# Substitutions at the interface of a minibinder designed against AdaA

The target sequence came from the bifunctional transcriptional activator/DNA repair enzyme AdaA of *Anaeromyxobacter*: MAYLGDIVRRRRAGRFEVSEALFAGGEALPAHRHERAYVSCLLSGTYRERTAAGERECALGTVIWHPPGEAHEDRFSPSGGHLLNLELPPGLLEEAGVRPAPGAAARMARGGVPYAAALGLFRALSGAGPAAEDAALQLAALAPAAEEAGRPGWLRRAVELLHDRSDEPIGLADVARAAGVHPVHVARTFRRVLGCTVGEFLAGVRLRRAFDLLAEPGRTVTEAAAACGFADHPHLARRFREATGLTPSQYRAARMGRARPPARPG

The starting design was an 86-residue helical minibinder: MSEERREYLLFMQHMLHILITVKSNYLGGVVEEFARVAEEAQRGPSEEKLRRLRELARAIEDTTDFLRRFMIEYVRVSEELRRGAQ

Modelled complex:
Amino acid sequence: MAYLGDIVRRRRAGRFEVSEALFAGGEALPAHRHERAYVSCLLSGTYRERTAAGERECALGTVIWHPPGEAHEDRFSPSGGHLLNLELPPGLLEEAGVRPAPGAAARMARGGVPYAAALGLFRALSGAGPAAEDAALQLAALAPAAEEAGRPGWLRRAVELLHDRSDEPIGLADVARAAGVHPVHVARTFRRVLGCTVGEFLAGVRLRRAFDLLAEPGRTVTEAAAACGFADHPHLARRFREATGLTPSQYRAARMGRARPPARPG
Amino acid sequence: MSEERREYLLFMQHMLHILITVKSNYLGGVVEEFARVAEEAQRGPSEEKLRRLRELARAIEDTTDFLRRFMIEYVRVSEELRRGAQ
Repeated sequence: MAYLGDIVRRRRAGRFEVSEALFAGGEALPAHRHERAYVSCLLSGTYRERTAAGERECALGTVIWHPPGEAHEDRFSPSGGHLLNLELPPGLLEEAGVRPAPGAAARMARGGVPYAAALGLFRALSGAGPAAEDAALQLAALAPAAEEAGRPGWLRRAVELLHDRSDEPIGLADVARAAGVHPVHVARTFRRVLGCTVGEFLAGVRLRRAFDLLAEPGRTVTEAAAACGFADHPHLARRFREATGLTPSQYRAARMGRARPPARPG
Repeated sequence: MSEERREYLLFMQHMLHILITVKSNYLGGVVEEFARVAEEAQRGPSEEKLRRLRELARAIEDTTDFLRRFMIEYVRVSEELRRGAQ
């Protein structure tokens, strides 16, 4: 049994168990092991971790992969620690055709993509619905792996689905279901082959459609938001400004001054 | 490169082209407005005109920042597409 400190929050995200834990300053966890693989992200504080491979210091933004059965012990600094833990269901990676790297716990990152994914999960824990499961899948998909088998004939279908259903509230799990592929494999392939997540791909498709719709005469921003799968006008405006530096109205004015086809009165 | 990667890069390239074109048009408008207000300020200075000039200067700076990033990324995407066409 793993010692989890003072659990602040525990939640299921699909098949994943996610927890937040606080550790007292100076707290020492004796040697222990976990039956299930998990990913830990240090949100504040510092600690030292000892494994068979040696000792490491874990500081803010450290993300660590812990394979199943790995023994380790921990010692928290006087400031203590705040950890986010993602526990994987048994055999998840193997089901996805991914062979986890053998051996000891491994630092996945100090910052970077794994830390951003962990923060995404942390933020998603406050919401309802599938966002937390999608975020958990994204983080789990970053686990160290030996060799990935599989050649995705399915990827073309997934991309076509995202284009065809961009106005719907679909996510990683929906794409995986439609393609007949495990969601962890989908997540890994999108990152490896396309260089983006499913969510990022969909956001780009929606934005592209918004470009076209906002160039149409007579189309309101509210109508474009609905057609592109945004919740409302403010949602489209926020995403649009983040991506382009323009409001939808500014974009329309700049685009229509050059590309608007002539209108013929009835 | 895979066909899916190539198609995604073409999609990105098209998106960046649209953004560069639109931001260039927007920049042109802001620069013209700056010139107009500056000319008016020379004839009759006021704090309101100076405030407007500062706002337009910030808009120019922000817009050129976006354009620089979009153009750099456009080149990177185009280079990868060219290498994959061998």

The site ran from a patch around target Leu155, Leu194 and Phe201, across Phe211, Leu246 and Tyr251, to the proline-rich tail ending at Gly266. The binder's first helix made most of the starting contacts. Below, residues numbered above 86 are the target's, and the others are the binder's. All structures and verdicts on binding were computed, not measured. Each step modified the parent sequence, the best design at that point.

## Step 1: Glu4Met/Phe11Ser

Binder Glu4 lay against target Leu155 and Arg156, and Phe11 against His163, Gly204, Val205 and Arg208. Replacing both was expected to hurt, and the parent sequence stood. Met4 additionally reached Val159, whereas Ser11 made only a hydrogen bond to Arg208. Lost packing at position 11 was the likelier cause.

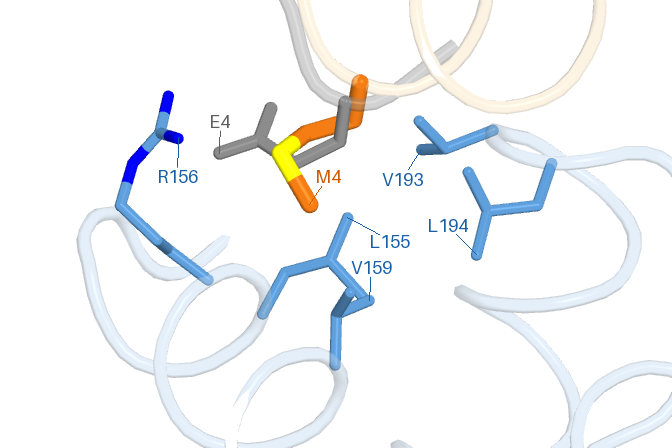
Glu4Met near target Leu155, Arg156 and Val159, with the old side chain gray, the new one orange and target residues blue. Each close-up shows one of several predicted models, with close polar atoms joined by dashes; the text goes by what most predictions agree on, which may be fewer bonds.

## Step 2: Arg52Tyr/Phe66Ser

On the second helix, Arg52 had no stable partner, while Phe66 touched Thr244 and Gly245. The variant was more likely to bind, by the model, and became the parent sequence. Ser66 left the interface, but Tyr52 hydrogen-bonded to the Pro262 backbone and lay along Ala263, Arg264 and Pro265. Val30 met Pro261, Glu33 formed a salt bridge with Arg264, and Tyr26 hydrogen-bonded to Gln250. Engaging the tail probably outweighed the loss of Phe66.

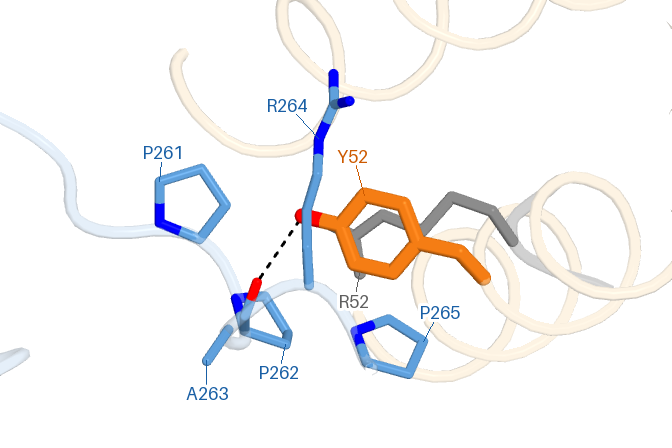
Arg52Tyr beside target residues Pro261 to Pro265.

## Step 3: Tyr8Arg/Lys23Ser/Val30Met/Glu40Tyr

Tyr8 contacted Leu194, Cys196 and Phe201, Lys23 bonded to the Thr244 backbone, Val30 touched Pro261, and Glu40 paired with Arg264. These substitutions were expected to hurt greatly and were discarded. The binder could not be placed reliably, so a clash of arginine's charge with a hydrophobic patch remained conjecture.

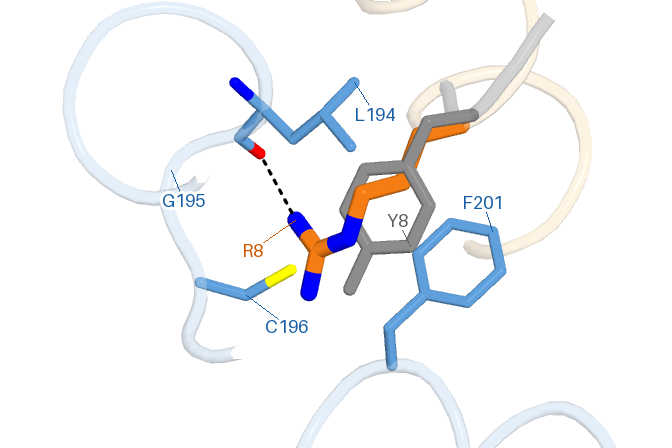
Tyr8Arg with target Leu194, Cys196 and Phe201.

## Step 4: Glu3Pro/Phe11Met/Lys23Asn/Gly29Ala

Glu3 grazed Arg156, Phe11 lay between His163 and Arg208, Lys23 bonded to Thr244, and Gly29 skimmed Ala259 and Pro261. Together the substitutions were expected to help, and all were carried forward. Pro3 stayed peripheral, and Met11 retained Gly204, Val205 and Arg208 but not His163. Asn23 kept the backbone bond and, like Val22, gained Leu246. Ala29 settled against Ala259 and Arg260, and Phe70 reached Thr244. Closer packing and alanine's preference for helices may have contributed, although no substitution was isolated.

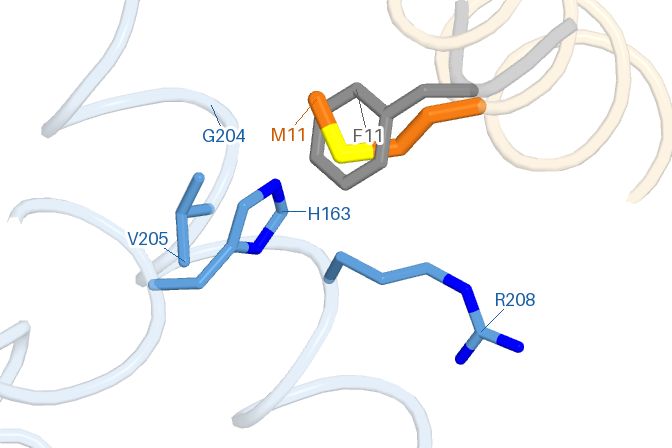
Phe11Met among target His163, Gly204, Val205 and Arg208.

## Step 5: Ile18Tyr/Val22Arg/Glu33Ala/Glu48Tyr

Ile18 and Val22 together covered Phe211, Leu246, Tyr251, Ala254 and Arg255, while Glu33 and Glu48 contacted the tail. By the model, the variant was far less likely to bind, and it was rejected. No dependable complex emerged. Bulk and charge plausibly fitted poorly where compact aliphatic residues had sat.

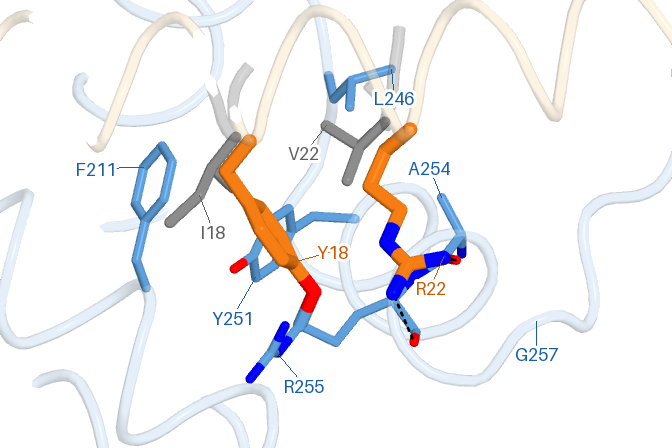
Val22Arg and Ile18Tyr facing target Phe211, Leu246, Tyr251 and Arg255.

## Step 6: Val22Ser/Tyr52Phe

Val22 sat among Leu246, Tyr251, Ala254 and Arg255, and Tyr52 bonded to Pro262. The pair was expected to hurt and was not kept. Ser22 retained only Tyr251, while Phe52 still lined the tail but, lacking a hydroxyl, made no hydrogen bond. Either loss could have been responsible.

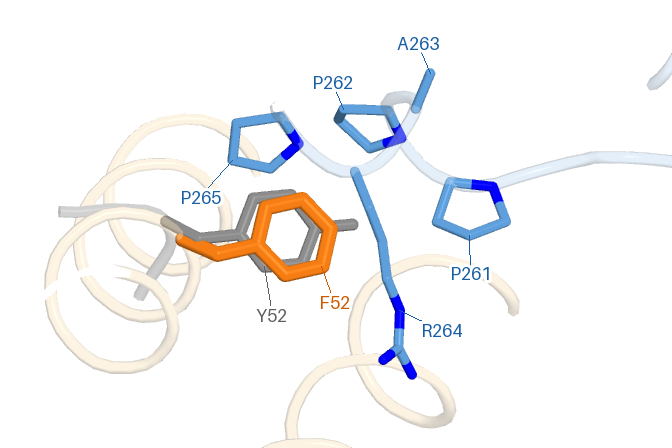
Tyr52Phe alongside target Pro262, Ala263, Arg264 and Pro265.

## Step 7: His14Ser/Ile72Glu

His14 rested on Arg208, and Ile72 had no lasting target contact. Little change in binding was predicted, so the parent sequence remained. Ser14 only brushed Arg208, suggesting that the histidine's contact mattered little.

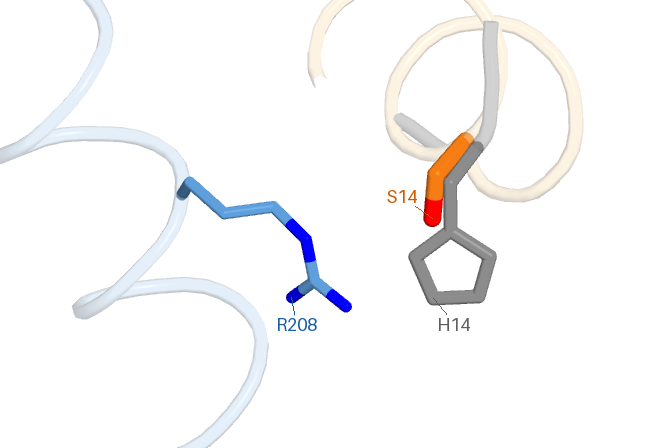
His14Ser beside target Arg208.

## Step 8: Pro3Tyr/Asn23Tyr/Ala29Phe/Phe70Ile

Pro3 grazed Arg156, Asn23 and Phe70 contacted Thr244, and Ala29 met Ala259 and Arg260. The model made this variant less likely to bind, and it was dropped. Tyr3 leaned on Arg156 and Tyr23 preserved asparagine's contacts, but Phe29 lost Arg260 and Ile70 scarcely reached Thr244. Val22 and Tyr26 left Leu246, and Asn25 lost its bond to Ala254, perhaps because the added rings displaced the helix.

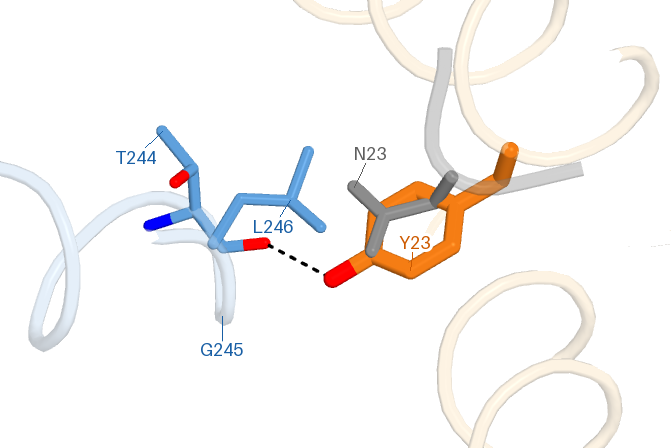
Asn23Tyr near target Thr244, Gly245 and Leu246.

## Step 9: Arg5Leu/Ile18Leu/Ala29Leu/Leu56Ile

Arg5 hydrogen-bonded to the Leu194 backbone, and Ile18 touched Phe211, Tyr251 and Arg255. Ala29 and Leu56 lay against the tail. The combination was expected to hurt severely and was set aside. Leu5 lost the hydrogen bond, Leu18 lost Tyr251, Leu29 lost Arg260 and Ile56 lost Pro262. Asn23 and Asn25 also gave up their backbone bonds, so several modest losses probably accumulated.

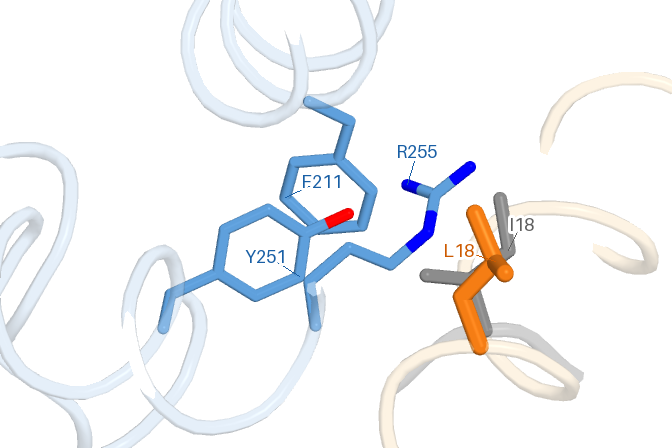
Ile18Leu with target Phe211, Tyr251 and Arg255.

## Step 10: Met15Trp/Glu33Asn

Met15 fitted against Leu207, Arg208 and Phe211, and Glu33 paired with Arg264. Binding became less likely, by the model, leaving the parent sequence in place. Trp15 traded Leu207 for Asp212, neighbouring Met11 and Ile18 lost packing, and Asn33 lacked the salt bridge. The indole may have been too bulky for this position.

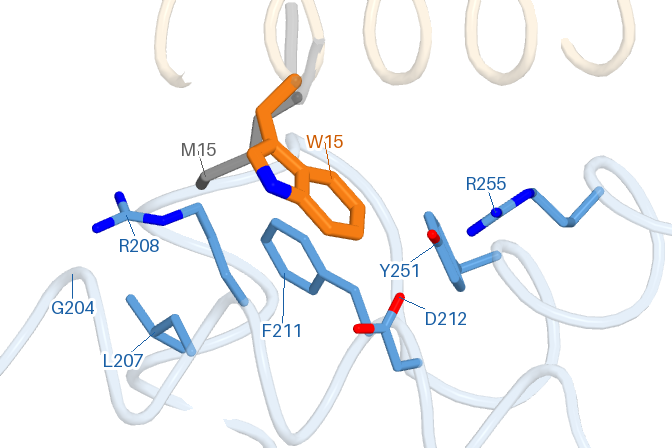
Met15Trp near target Leu207, Arg208, Phe211 and Asp212.

## Step 11: His14Ser/Arg58Glu

His14 contacted Arg208, whereas Arg58 had no regular partner on the target. The substitutions were expected neither to help nor to hurt and were not adopted. Ser14 loosened the Arg208 contact, and the reversed charge at position 58 stayed off the interface, which probably explained its tolerance.

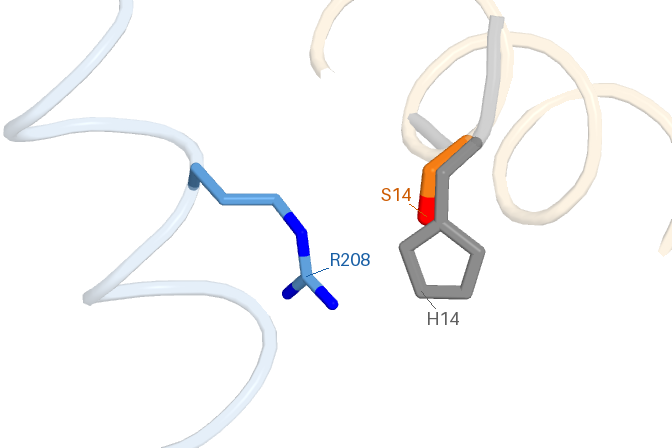
His14Ser and target Arg208.

## Step 12: Glu4Asp/Tyr8Val

Glu4 touched Leu155 and formed a salt bridge with Arg156, while Tyr8 covered Cys196 and Phe201. Shortening both was expected to hurt, and neither change was retained. Asp4 paired with Arg151 instead, Val8 exchanged Cys196 for Leu194, and Met11 lost Gly204 and Val205. This end of the helix had apparently shifted.

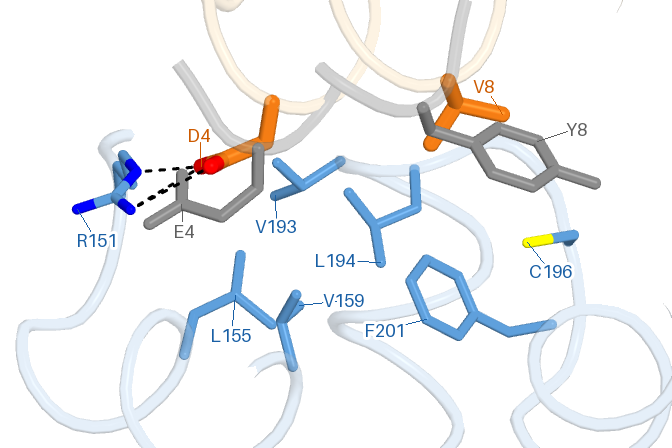
Glu4Asp and Tyr8Val with target Arg151, Leu155, Leu194, Cys196 and Phe201.

## Step 13: Pro3Ile/Glu33Gln

Pro3 skimmed Arg156, and Glu33 contacted Pro261 and Arg264. By the model, the variant was about as likely to bind as the parent sequence, which stayed. Ile3 remained marginal, and Gln33 kept Pro261 without the salt bridge. Binder Arg36 no longer lay near Arg264, and reduced repulsion may have compensated.

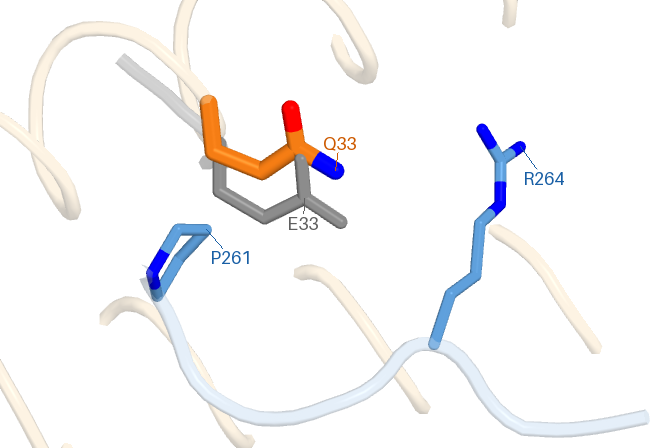
Glu33Gln near target Pro261 and Arg264.

## Step 14: Met15Gln/Leu19Tyr/Glu33Tyr/Tyr52Val

Met15 and Leu19 flanked Phe211, while Glu33 and Tyr52 held the tail. This design was much less likely to bind, by the model, and went no further. Its placement was too uncertain to assign contacts, but the hydrophobic centre and the tail interactions may both have been disrupted.

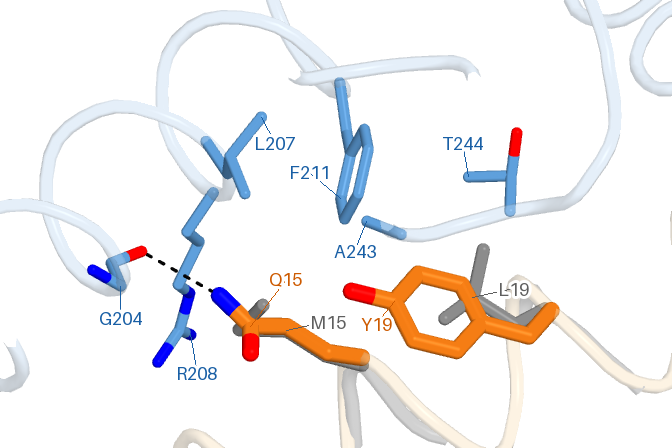
Met15Gln and Leu19Tyr beside target Leu207, Phe211 and Thr244.

## Step 15: His14Ser/Arg36Lys/Tyr52Arg/Tyr74Phe

His14 touched Arg208, Arg36 sat near the like-charged Arg264, Tyr52 lined the tail, and Tyr74 lay off the interface. No clear effect was predicted, and the parent sequence was retained. Ser14 grazed Arg208, while Lys36 and Phe74 had no stable partners. Arg52 packed less widely and brought its charge near Arg264, yet kept the Pro262 hydrogen bond. That bond may have mattered more than the ring.

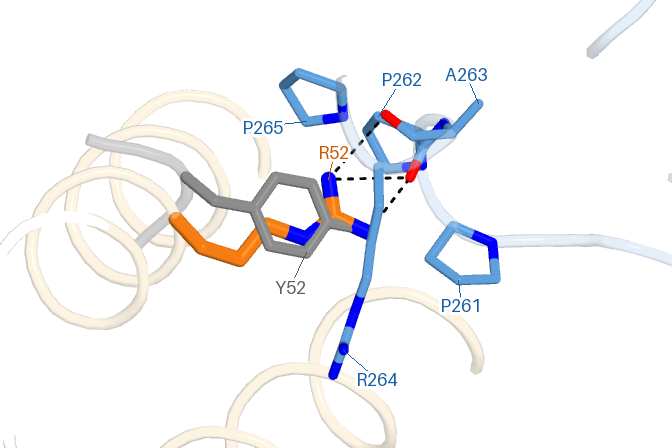
Tyr52Arg beside target Pro262 and Arg264.

## Step 16: His14Ser/Arg36Lys

His14, against Arg208, and Arg36, near Arg264, were replaced without other changes. The modelled likelihood of binding hardly moved, and the pair was not carried forward. Both new residues only brushed those arginines, consistent with peripheral roles.

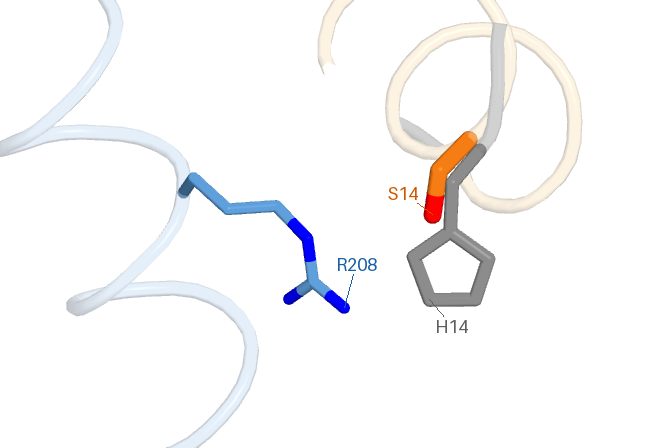
His14Ser next to target Arg208.

## Step 17: Ala29Gln/Glu55Ser/Ser66Asn/Phe70Gln

Ala29 rested on Ala259 and Arg260, and Phe70 on Thr244, while Glu55 grazed Pro262 and Ser66 grazed Gly245. The set was expected to hurt and was rejected. Ser55 and Asn66 made little or no contact. Gln29 and Gln70 hydrogen-bonded to the Ala259 and Thr244 backbones, respectively, but Asn23 lost its own Thr244 bond and Val22 left Leu246 and Tyr251. The new bonds seemingly did not repay those losses.

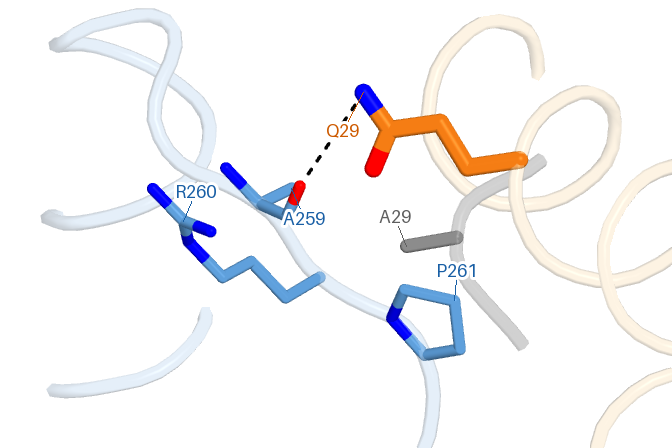
Ala29Gln near target Ala259, Arg260 and Pro261.

## Glu3Pro/Phe11Met/Lys23Asn/Gly29Ala/Arg52Tyr/Phe66Ser

The best design combined steps 2 and 4 and was, by the model, far more likely to bind than the start, with a confidently predicted interface: MSPERREYLLMMQHMLHILITVNSNYLGAVVEEFARVAEEAQRGPSEEKLRYLRELARAIEDTTDSLRRFMIEYVRVSEELRRGAQ

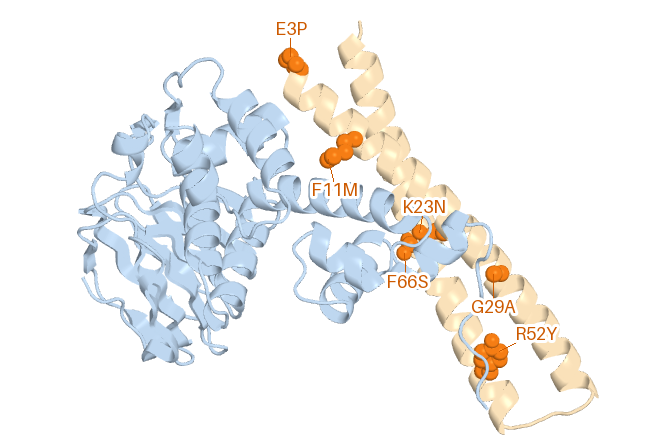
The final complex, with the target pale blue, the binder pale orange and side chains differing from the start as orange spheres.

The predictions favored a hydrophobic stripe on the binder's first helix: Tyr8 against target Phe201, flexible Met11 and Met15 beside Arg208, and aliphatic Ile18, Leu19 and Val22 across Phe211, Leu246 and Tyr251. Polar residues bordered it, with Glu4 pairing with Arg156, and Arg5, Asn23 and Asn25 bonding to the target backbone. At the tail, they favored a small Ala29 and a long hydrogen-bond donor at position 52 that reached Pro262. Positions 3, 14, 33 and 36 tolerated some variation.

The model disfavored designs with serine at 11 or 22, shorter residues at 4 and 8, or bulkier ones at 15, 18, 19, 22 and 29, as well as new hydrogen bonds that came at the cost of central packing. Because substitutions were always made in groups, these preferences for individual positions remained inferences.